# Side-chain edits in a minibinder against mannose-6-phosphate isomerase

The target is a mannose-6-phosphate isomerase from Pseudomonadota, or possibly one domain of that protein. The binding site is a face built mainly of β-strands and bordered by loops, with a mix of nonpolar and charged side chains. A 68-residue minibinder meets this face with its second and third helices.

Target sequence: MIQPSQPDNPRTQRPWGWYETVSEAPGFKIKRIGVHPGQQISLQKHRHRAEHWVVVQGVAHVTLDEQVFDLTVGQACDIALGQVHRLANQTPDAVEIVEVQFGDELREDDIIRLSDDYGRL

Starting binder sequence: GYLSEEEFERRARELAERLRDVDVQEVVERLAEFARKYGPGDKHRRIVIRLLAALAAEAIRRRRQRQQ

Predicted structure:
Amino acid sequence: MIQPSQPDNPRTQRPWGWYETVSEAPGFKIKRIGVHPGQQISLQKHRHRAEHWVVVQGVAHVTLDEQVFDLTVGQACDIALGQVHRLANQTPDAVEIVEVQFGDELREDDIIRLSDDYGRL
Amino acid sequence: GYLSEEEFERRARELAERLRDVDVQEVVERLAEFARKYGPGDKHRRIVIRLLAALAAEAIRRRRQRQQ
């Protein structure tokens, strides 16, 4: 009996990098997010979740509303409900963060994109 | 009963320290249970979230180092 092969790469690949769900429980989801050199996620906000980001590799170039700043390994930021944010990598090296999401209903389609390098508005 | 924010943070930090070598999914479940029991407010949730993120980041870095 042959067990069918599965597409089991836990990372979801995107043009800008990848993400991976590490763990979840009611009201919480933990993801890893990697951003390739020179790339960035969409400028976005969420209606039903807040987030906390911790850098685990590289230097993250972060937008929060009108603020832009860098975070290095071990540094973190809070993203409030409805706050506009973007993670970018302006270095020649990989960037990776841990993202913890919290809210009453955590859905992958809870995203409002304000700007997107890849046409996903 | 529910704890003040200061007592909640102290006890949540103590719990998180005892969970440093525990699997991340179990850590999430135990800290979420702690929050439900002792502190359902927004500020209590923020404390838990920051602790979860720190533990997860540390675990990822430790796993990466062991594979080198």
């Amino acid at each position: 009996m042959i067990q069918p092969s599965q597409p089991d790469n836990p990372r979801t690949q995107r043009p800008w990098g990848w993400y991976e769900t590490v763990s979840e429980a009611p009201g919480f989801k933990i993801k890893r997010i990697g951003v390739h050199p020179g790339q960035q996620i969409s400028l976005q906000k969420h209606r039903h979740r807040a987030e906390h980001w911790v850098v685990v590799q590289g230097v993250a170039h972060v937008t929060l509303d009108e603020q832009v700043f860098d975070l290095t390994v071990g540094q973190a930021c809070d993203i409030a409900l409805g706050q506009v944010h973007r993670l970018a990598n302006q270095t020649p090296d990989a960037v990776e963060i841990v993202e913890v999401q919290f809210g009453d209903e955590l859905r992958e389609d809870d995203i409002i994109r304000l700007s997107d390098d890849y046409g996903r508005l | 009963g529910y704890l003040s924010e200061e007592e909640f943070e102290r006890r949540a930090r103590e719990l998180a320290e005892r969970l440093r070598d525990v699997d991340v999914q179990e850590v999430v479940e135990r800290l979420a249970e702690f929050a439900r029991k002792y502190g359902p407010g927004d500020k209590h949730r923020r404390i838990v979230i920051r602790l979860l993120a720190a533990l997860a980041a540390e675990a990822i870095r430790r796993r990466r180092q062991r594979q080198q």

All structures and binding outcomes here come from computational prediction, not measurement. Each variant is made from the working design, the best one so far, and is compared with it. Edits are always to the binder.

## 1. Val48Ile and Leu52Ile

The Val48Ile, Leu52Ile variant is predicted to bind more tightly than the starting design. Both positions lie on helix 3 and initially rest against target Phe28. The isoleucines keep that contact, and Ile52 also reaches target Ile30 and Val100, while binder Gln25 gains packing against target Ser23. Fuller coverage of the nonpolar patch probably helps, although neither edit is tested alone. Both enter the working design.

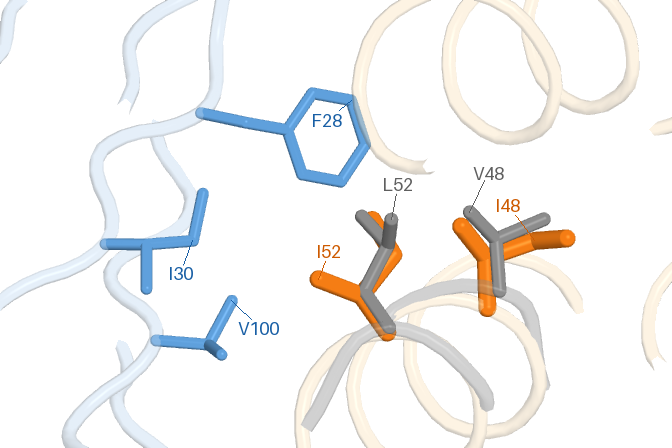
Val48Ile and Leu52Ile beside target Phe28, Ile30 and Val100, with old side chains in gray, new ones in orange and target residues in blue. The close-ups each come from a single predicted structure, whose polar contacts are dashed; the description keeps to bonds found in a majority of the models.

## 2. Arg50Thr

For Arg50Thr, the prediction is greatly weakened binding. Arg50, on helix 3, lies against target His52 and forms a salt bridge with target Asp78. Threonine is short and uncharged, so it is unlikely to replace either interaction. The variant yields no reliable bound structure, and Arg50 stays.

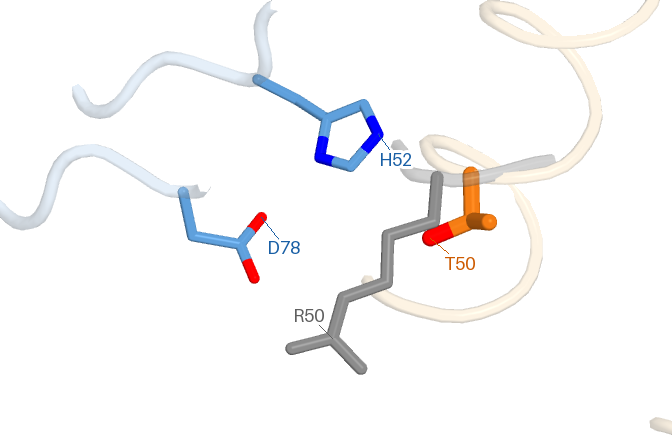
Arg50Thr with target His52 and Asp78.

## 3. Arg46Leu

Incorporating Arg46Leu is expected to reduce affinity. Arg46, one helical turn before Arg50, also pairs with target Asp78 and hydrogen-bonds to the backbone of target Glu51 and Ile79. Leucine can do neither and only grazes target Asp78 and Phe102. Binder Arg45 and Ile48 also lose their packing on target Phe102 and Phe28, respectively. The edit is dropped.

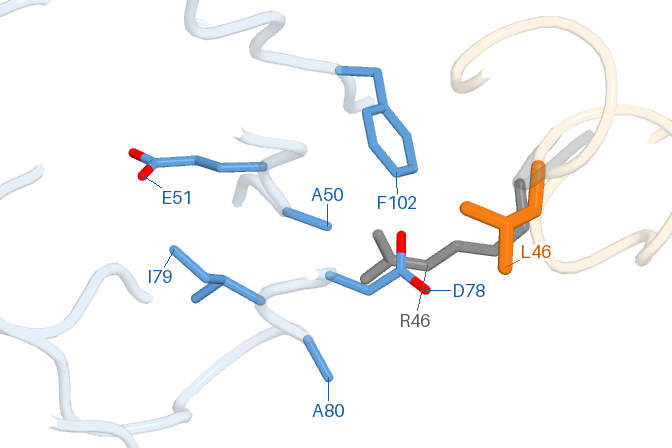
Arg46Leu near target Glu51, Asp78, Ile79 and Phe102.

## 4. Arg46Gln

With Arg46Gln in place, the binder is predicted to bind far less well. Glutamine is polar, yet it recovers neither the salt bridge nor the backbone hydrogen bonds. The same neighboring contacts disappear as with leucine, along with that between binder Val24 and target Val22. Together, the two substitutions suggest that this position needs arginine's reach and charge, and Arg46 is retained.

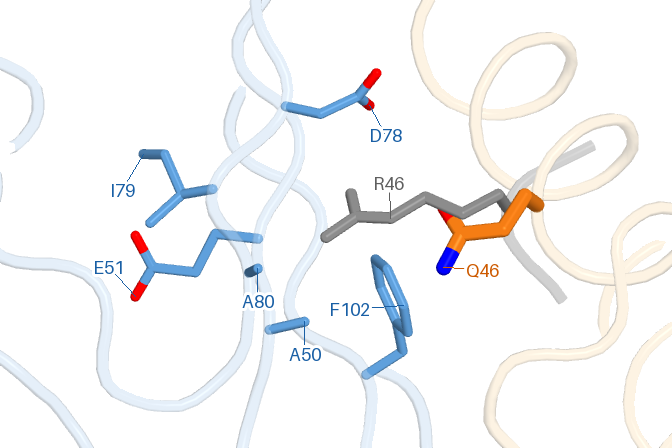
Arg46Gln near target Glu51, Asp78, Ile79 and Phe102.

## 5. Asp42Met

Set against the working design, the Asp42Met variant shows superior predicted binding. Asp42, early in helix 3, has no persistent contact with the target, whereas methionine lies against target Phe102. A flexible nonpolar side chain plausibly suits this ring better than a carboxylate does. Binder Ile49 gains a contact with target Glu51, although binder Ile52 loses target Phe28 and binder Arg61 loses target Val56. Met42 is carried forward.

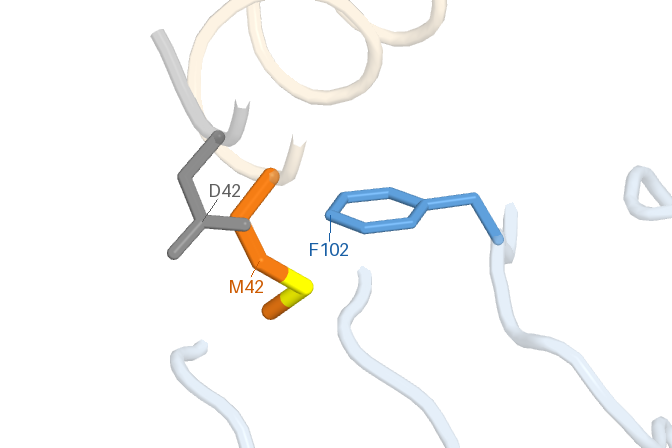
Asp42Met beside target Phe102.

## 6. Ala56Gln

Applied to the working design, Ala56Gln strongly disfavors modelled binding. Ala56 sits on helix 3 in light contact with target Val98. No dependable complex emerges for the variant, so the cause is uncertain, but a longer polar side chain probably fits poorly against this nonpolar surface. Alanine stays.

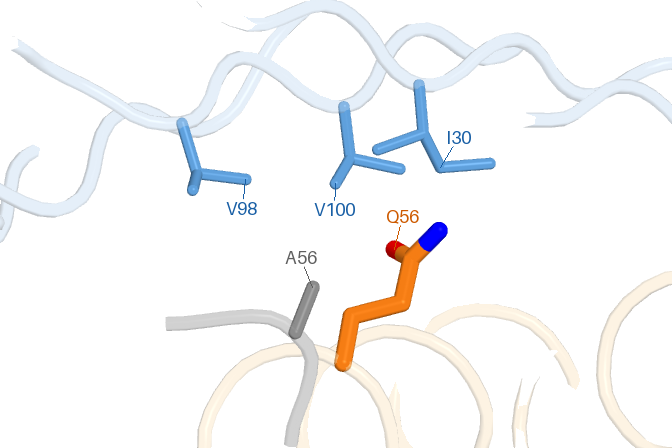
Ala56Gln laid onto the earlier design's pose, with target Ile30, Val98 and Val100.

## 7. Ala32Ile

The Ala32Ile variant is expected to bind much less tightly than the working design. Both side chains at this helix 2 position touch target Phe28, so the main changes lie elsewhere. Binder Met42 loses target Phe102, binder Arg45 loses target Phe28, and binder Arg46 loses its hydrogen bond to target Glu51. Only binder Arg61 gains a contact, with target Val56. The added bulk may shift how the binder sits, and the edit is discarded.

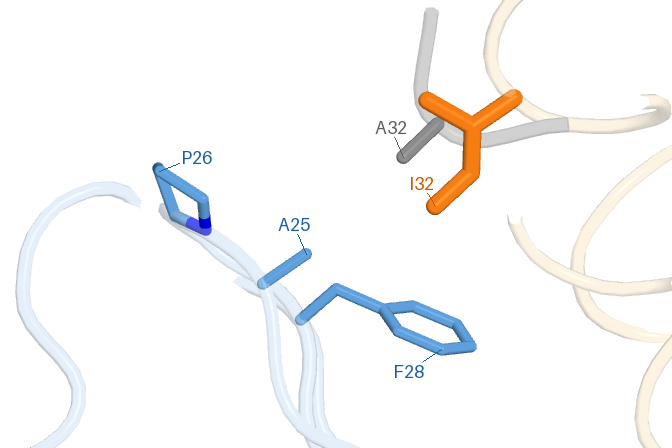
Ala32Ile near target Ala25, Pro26 and Phe28.

## 8. Arg61Phe

For Arg61Phe, the prediction is improved binding. Arg61, late in helix 3, only skims target Val55, Val56, Val73 and Gly74. Phenylalanine settles against target Val56 and Val73, whose nonpolar side chains are likely better partners for a ring than for a charge. Although binder Ala53 loses contact with target His52, Phe61 joins the working design.

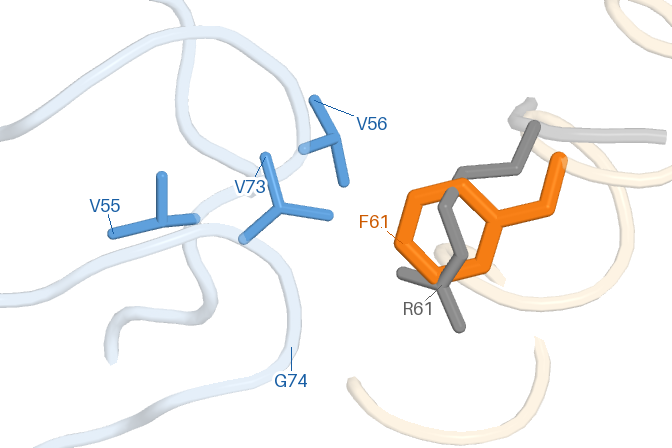
Arg61Phe with target Val55, Val56, Val73 and Gly74.

## 9. Arg64Phe

Incorporating Arg64Phe is predicted to reduce affinity sharply. Arg64, a turn further along helix 3, forms a salt bridge with target Glu96 and a hydrogen bond to the backbone of target Val56. Phenylalanine can supply neither, and the variant has no well-defined binding pose. These interactions apparently outweigh any repulsion from nearby target Arg32, and Arg64 is kept.

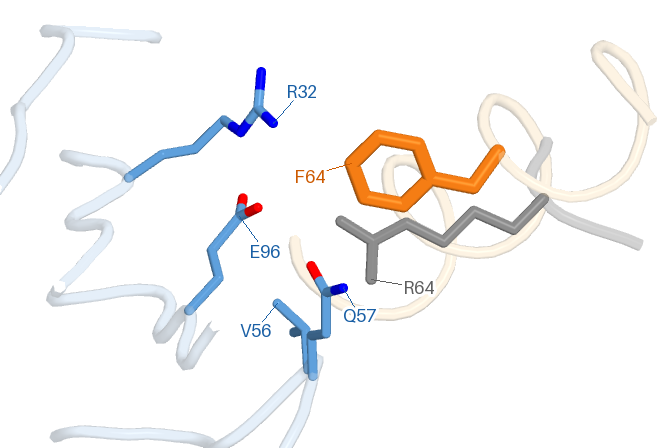
Arg64Phe with target Arg32, Val56, Gln57 and Glu96.

## 10. Glu29Asp

With Glu29Asp in place, predicted binding is about the same. Glu29, on helix 2, merely brushes target Ala25, and aspartate is similarly marginal beside target Glu24 and Ala25. Shortening this peripheral side chain while keeping its charge seems to matter little. The working design keeps Glu29.

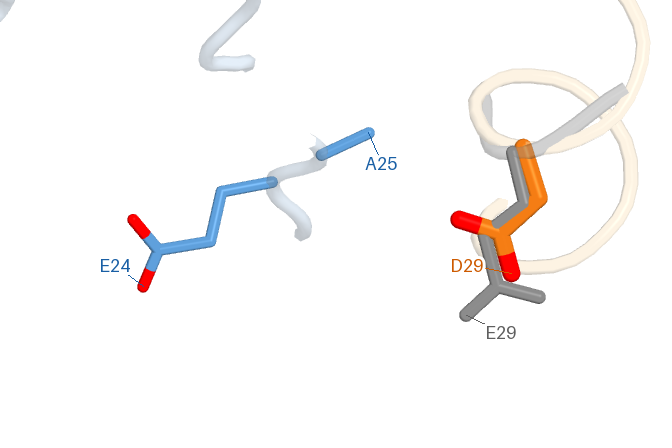
Glu29Asp near target Glu24 and Ala25.

## 11. Val24Ile and Ile49Ala

Set against the working design, the Val24Ile, Ile49Ala variant has essentially indistinguishable predicted binding. On helix 2, Ile24 turns a faint contact with target Val22 into firm packing. On helix 3, Ala49 keeps target Val100 and Phe102 but gives up target Phe28, Glu51 and His52.

Elsewhere, binder Met42 reaches target Leu81 and Gly103, and binder Arg45 hydrogen-bonds to the backbone of that glycine, while binder Gln25, Arg46 and Ala53 each lose a contact. The gains and losses may cancel. Neither edit is adopted.

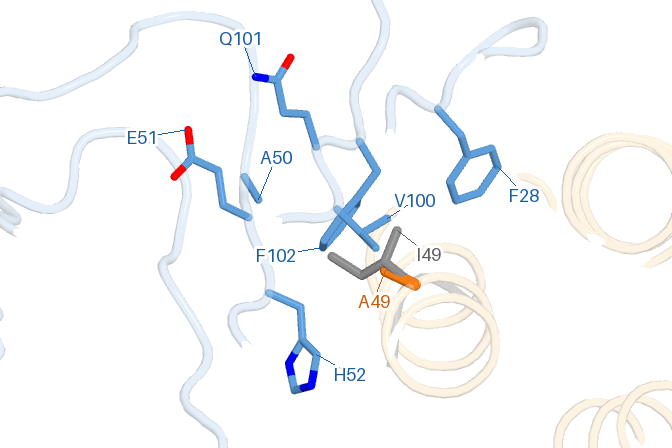
Ile49Ala with target Phe28, Glu51, His52, Val100 and Phe102.

## 12. Ile49Ala

Applied alone, Ile49Ala is roughly neutral for computed binding. Alanine again retains only target Val100 and Phe102, and binder Arg45 again bonds to target Gly103. Binder Ile52 picks up target Phe28, and binder Ala53 trades target Val100 for Val54, while binder Gln25 loses its packing on target Ser23. Neighbors appear to compensate for the smaller side chain, and the result implies that Val24Ile adds little to the previous variant. Ile49 remains.

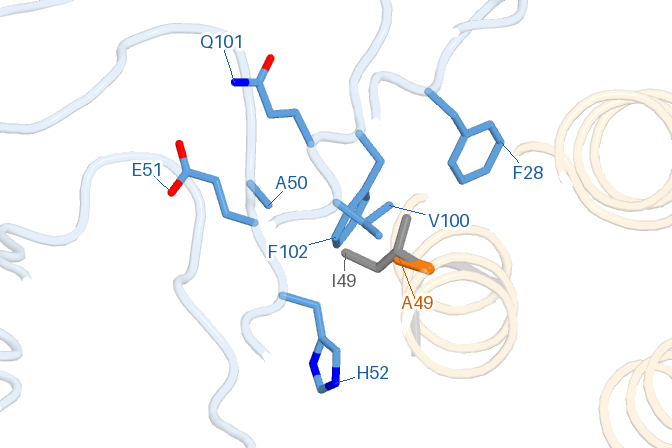
Ile49Ala as a single edit, with target Phe28, Glu51, His52, Val100 and Phe102.

## 13. Glu29Asp and Arg64Ser

The Glu29Asp, Arg64Ser variant is predicted to bind less tightly than the working design. Asp29 remains marginal, while Ser64 has no lasting target contact, forfeiting the bonds to target Glu96 and Val56. Binder Phe61 also comes away from target Val56 and Val73. Because Glu29Asp alone is neutral, Arg64Ser is the likely cause, which suggests that Arg64 helps hold this end of the helix down. Neither edit is kept.

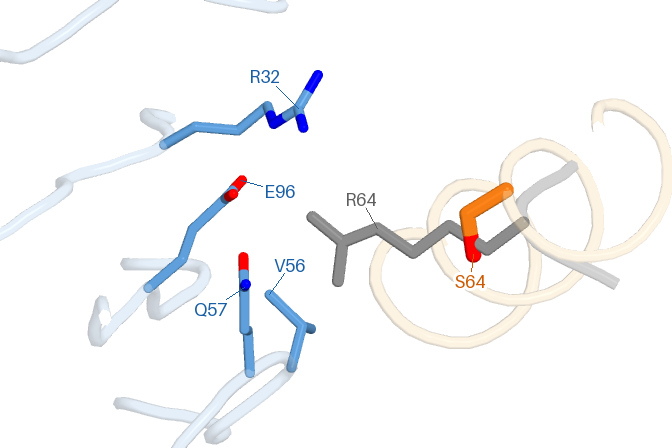
Arg64Ser with target Arg32, Val56, Gln57 and Glu96.

## 14. Ala32Lys

For Ala32Lys, the prediction is much weaker binding. Lysine hydrogen-bonds to the backbone of target Pro26 but abandons alanine's contact with target Phe28. Binder Val28 and Ile52 take up that ring, while binder Gln25, Val28 and Met42 lose packing on target Ser23, Ile30 and Phe102, respectively. As with isoleucine, a larger residue appears to disturb the surrounding fit. Ala32 stays.

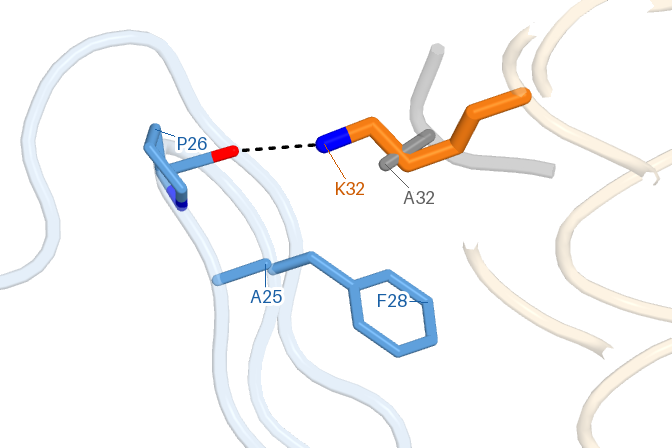
Ala32Lys near target Ala25, Pro26 and Phe28.

## 15. Val24Leu

Incorporating Val24Leu is not expected to alter affinity appreciably. Valine makes only glancing contact with target Val22, Ser23 and Ile30, whereas leucine rests firmly on the first two. As with Ile24, closer packing at this edge brings no evident benefit, and the contacts do not show why. Val24 is retained.

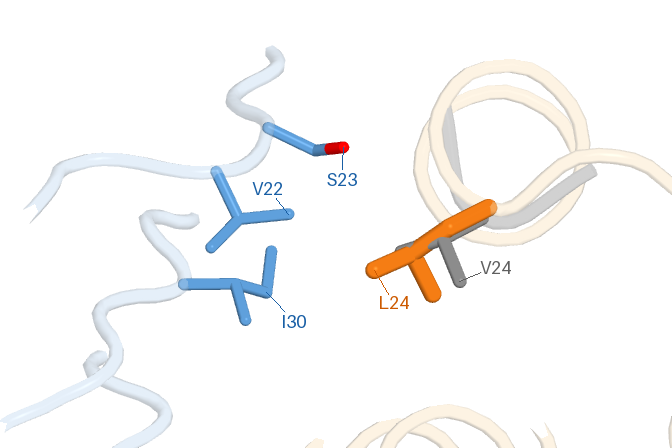
Val24Leu with target Val22, Ser23 and Ile30.

## 16. Ile49Glu and Ala53Gly

With Ile49Glu and Ala53Gly in place, the binder is predicted to bind less well. Glu49 keeps target Val100 and Phe102 and bonds to the latter's backbone, but loses target Phe28, Glu51 and His52. Gly53, a turn along helix 3, gives up alanine's packing on target Val100. Binder Arg45 and Arg46 each lose an aromatic contact, while binder Ile52 gains one.

Since position 49 tolerates alanine, reduced packing there is an unlikely explanation by itself. A charge against nonpolar residues, a helix loosened by glycine, or both could be responsible. Both edits are dropped.

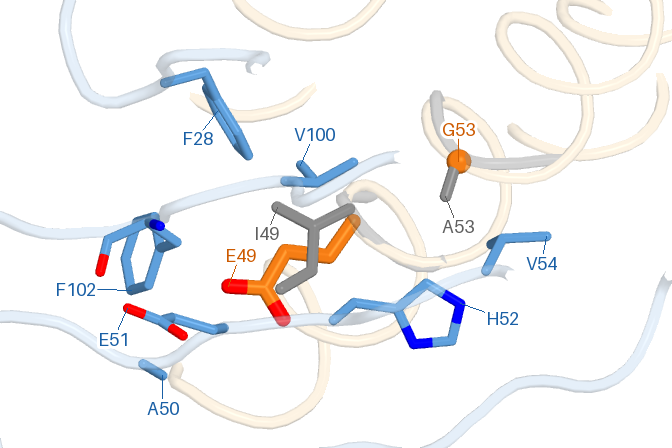
Ile49Glu and Ala53Gly with target Phe28, His52, Val54, Val100 and Phe102.

## 17. Ile60Glu and Phe61Arg

Set against the working design, the Ile60Glu, Phe61Arg variant shows far inferior predicted binding. Glu60, on helix 3, preserves isoleucine's contacts with target Arg32 and Val56 and adds a salt bridge to the former, but it sits near the like charge of target Glu96. Arg61 loses the ring's packing on target Val56 and Val73, while binder Ala53 regains target His52. Undoing the favorable Arg61Phe edit probably contributes, though the share due to Glu60 is unresolved. Neither edit is carried forward.

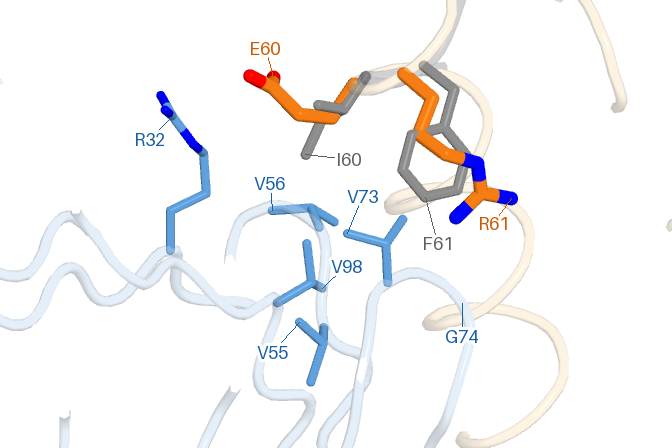
Ile60Glu and Phe61Arg with target Arg32, Val56, Val73 and Val98.

## The final design and what the target favors

The best design overall is variant 8, which carries Asp42Met, Val48Ile, Leu52Ile and Arg61Phe. It is predicted to bind far better than the starting design, and its interface is modelled with confidence.

Final binder sequence: GYLSEEEFERRARELAERLRDVDVQEVVERLAEFARKYGPGMKHRRIIIRLIAALAAEAIFRRRQRQQ

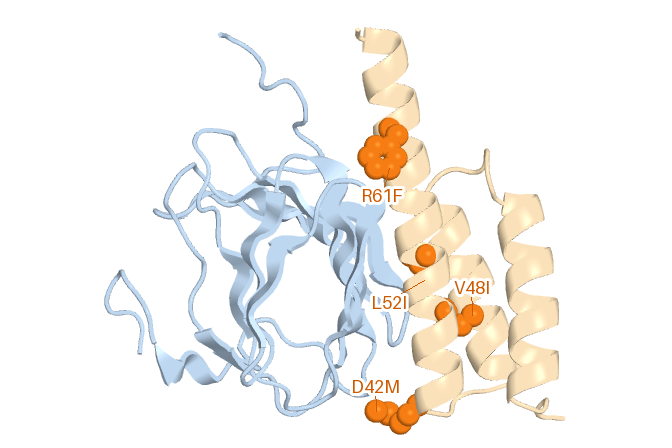
The final complex, with the target in pale blue, the binder in pale orange and side chains that differ from the start as orange spheres.

The predictions favor a binder whose third helix combines nonpolar packing with well-placed arginines. Binder Arg46 and Arg50 pair with target Asp78, and binder Arg64 pairs with target Glu96. Every variant that replaces one of them fares worse. Nonpolar side chains are favored at binder position 42 (methionine, against target Phe102), at 48 and 52 (isoleucines, tested together, across target Phe28, Ile30 and Val100) and at 61 (phenylalanine, against target Val56 and Val73).

Binder positions 32 and 56 appear to need a small residue such as alanine. Positions 24 and 29 accept conservative changes, and 49 accepts alanine, all without predicted gain. The predictions argue against removing the three arginines or crowding the two alanines and, less certainly, against placing acidic residues at 49 or 60 or glycine at 53.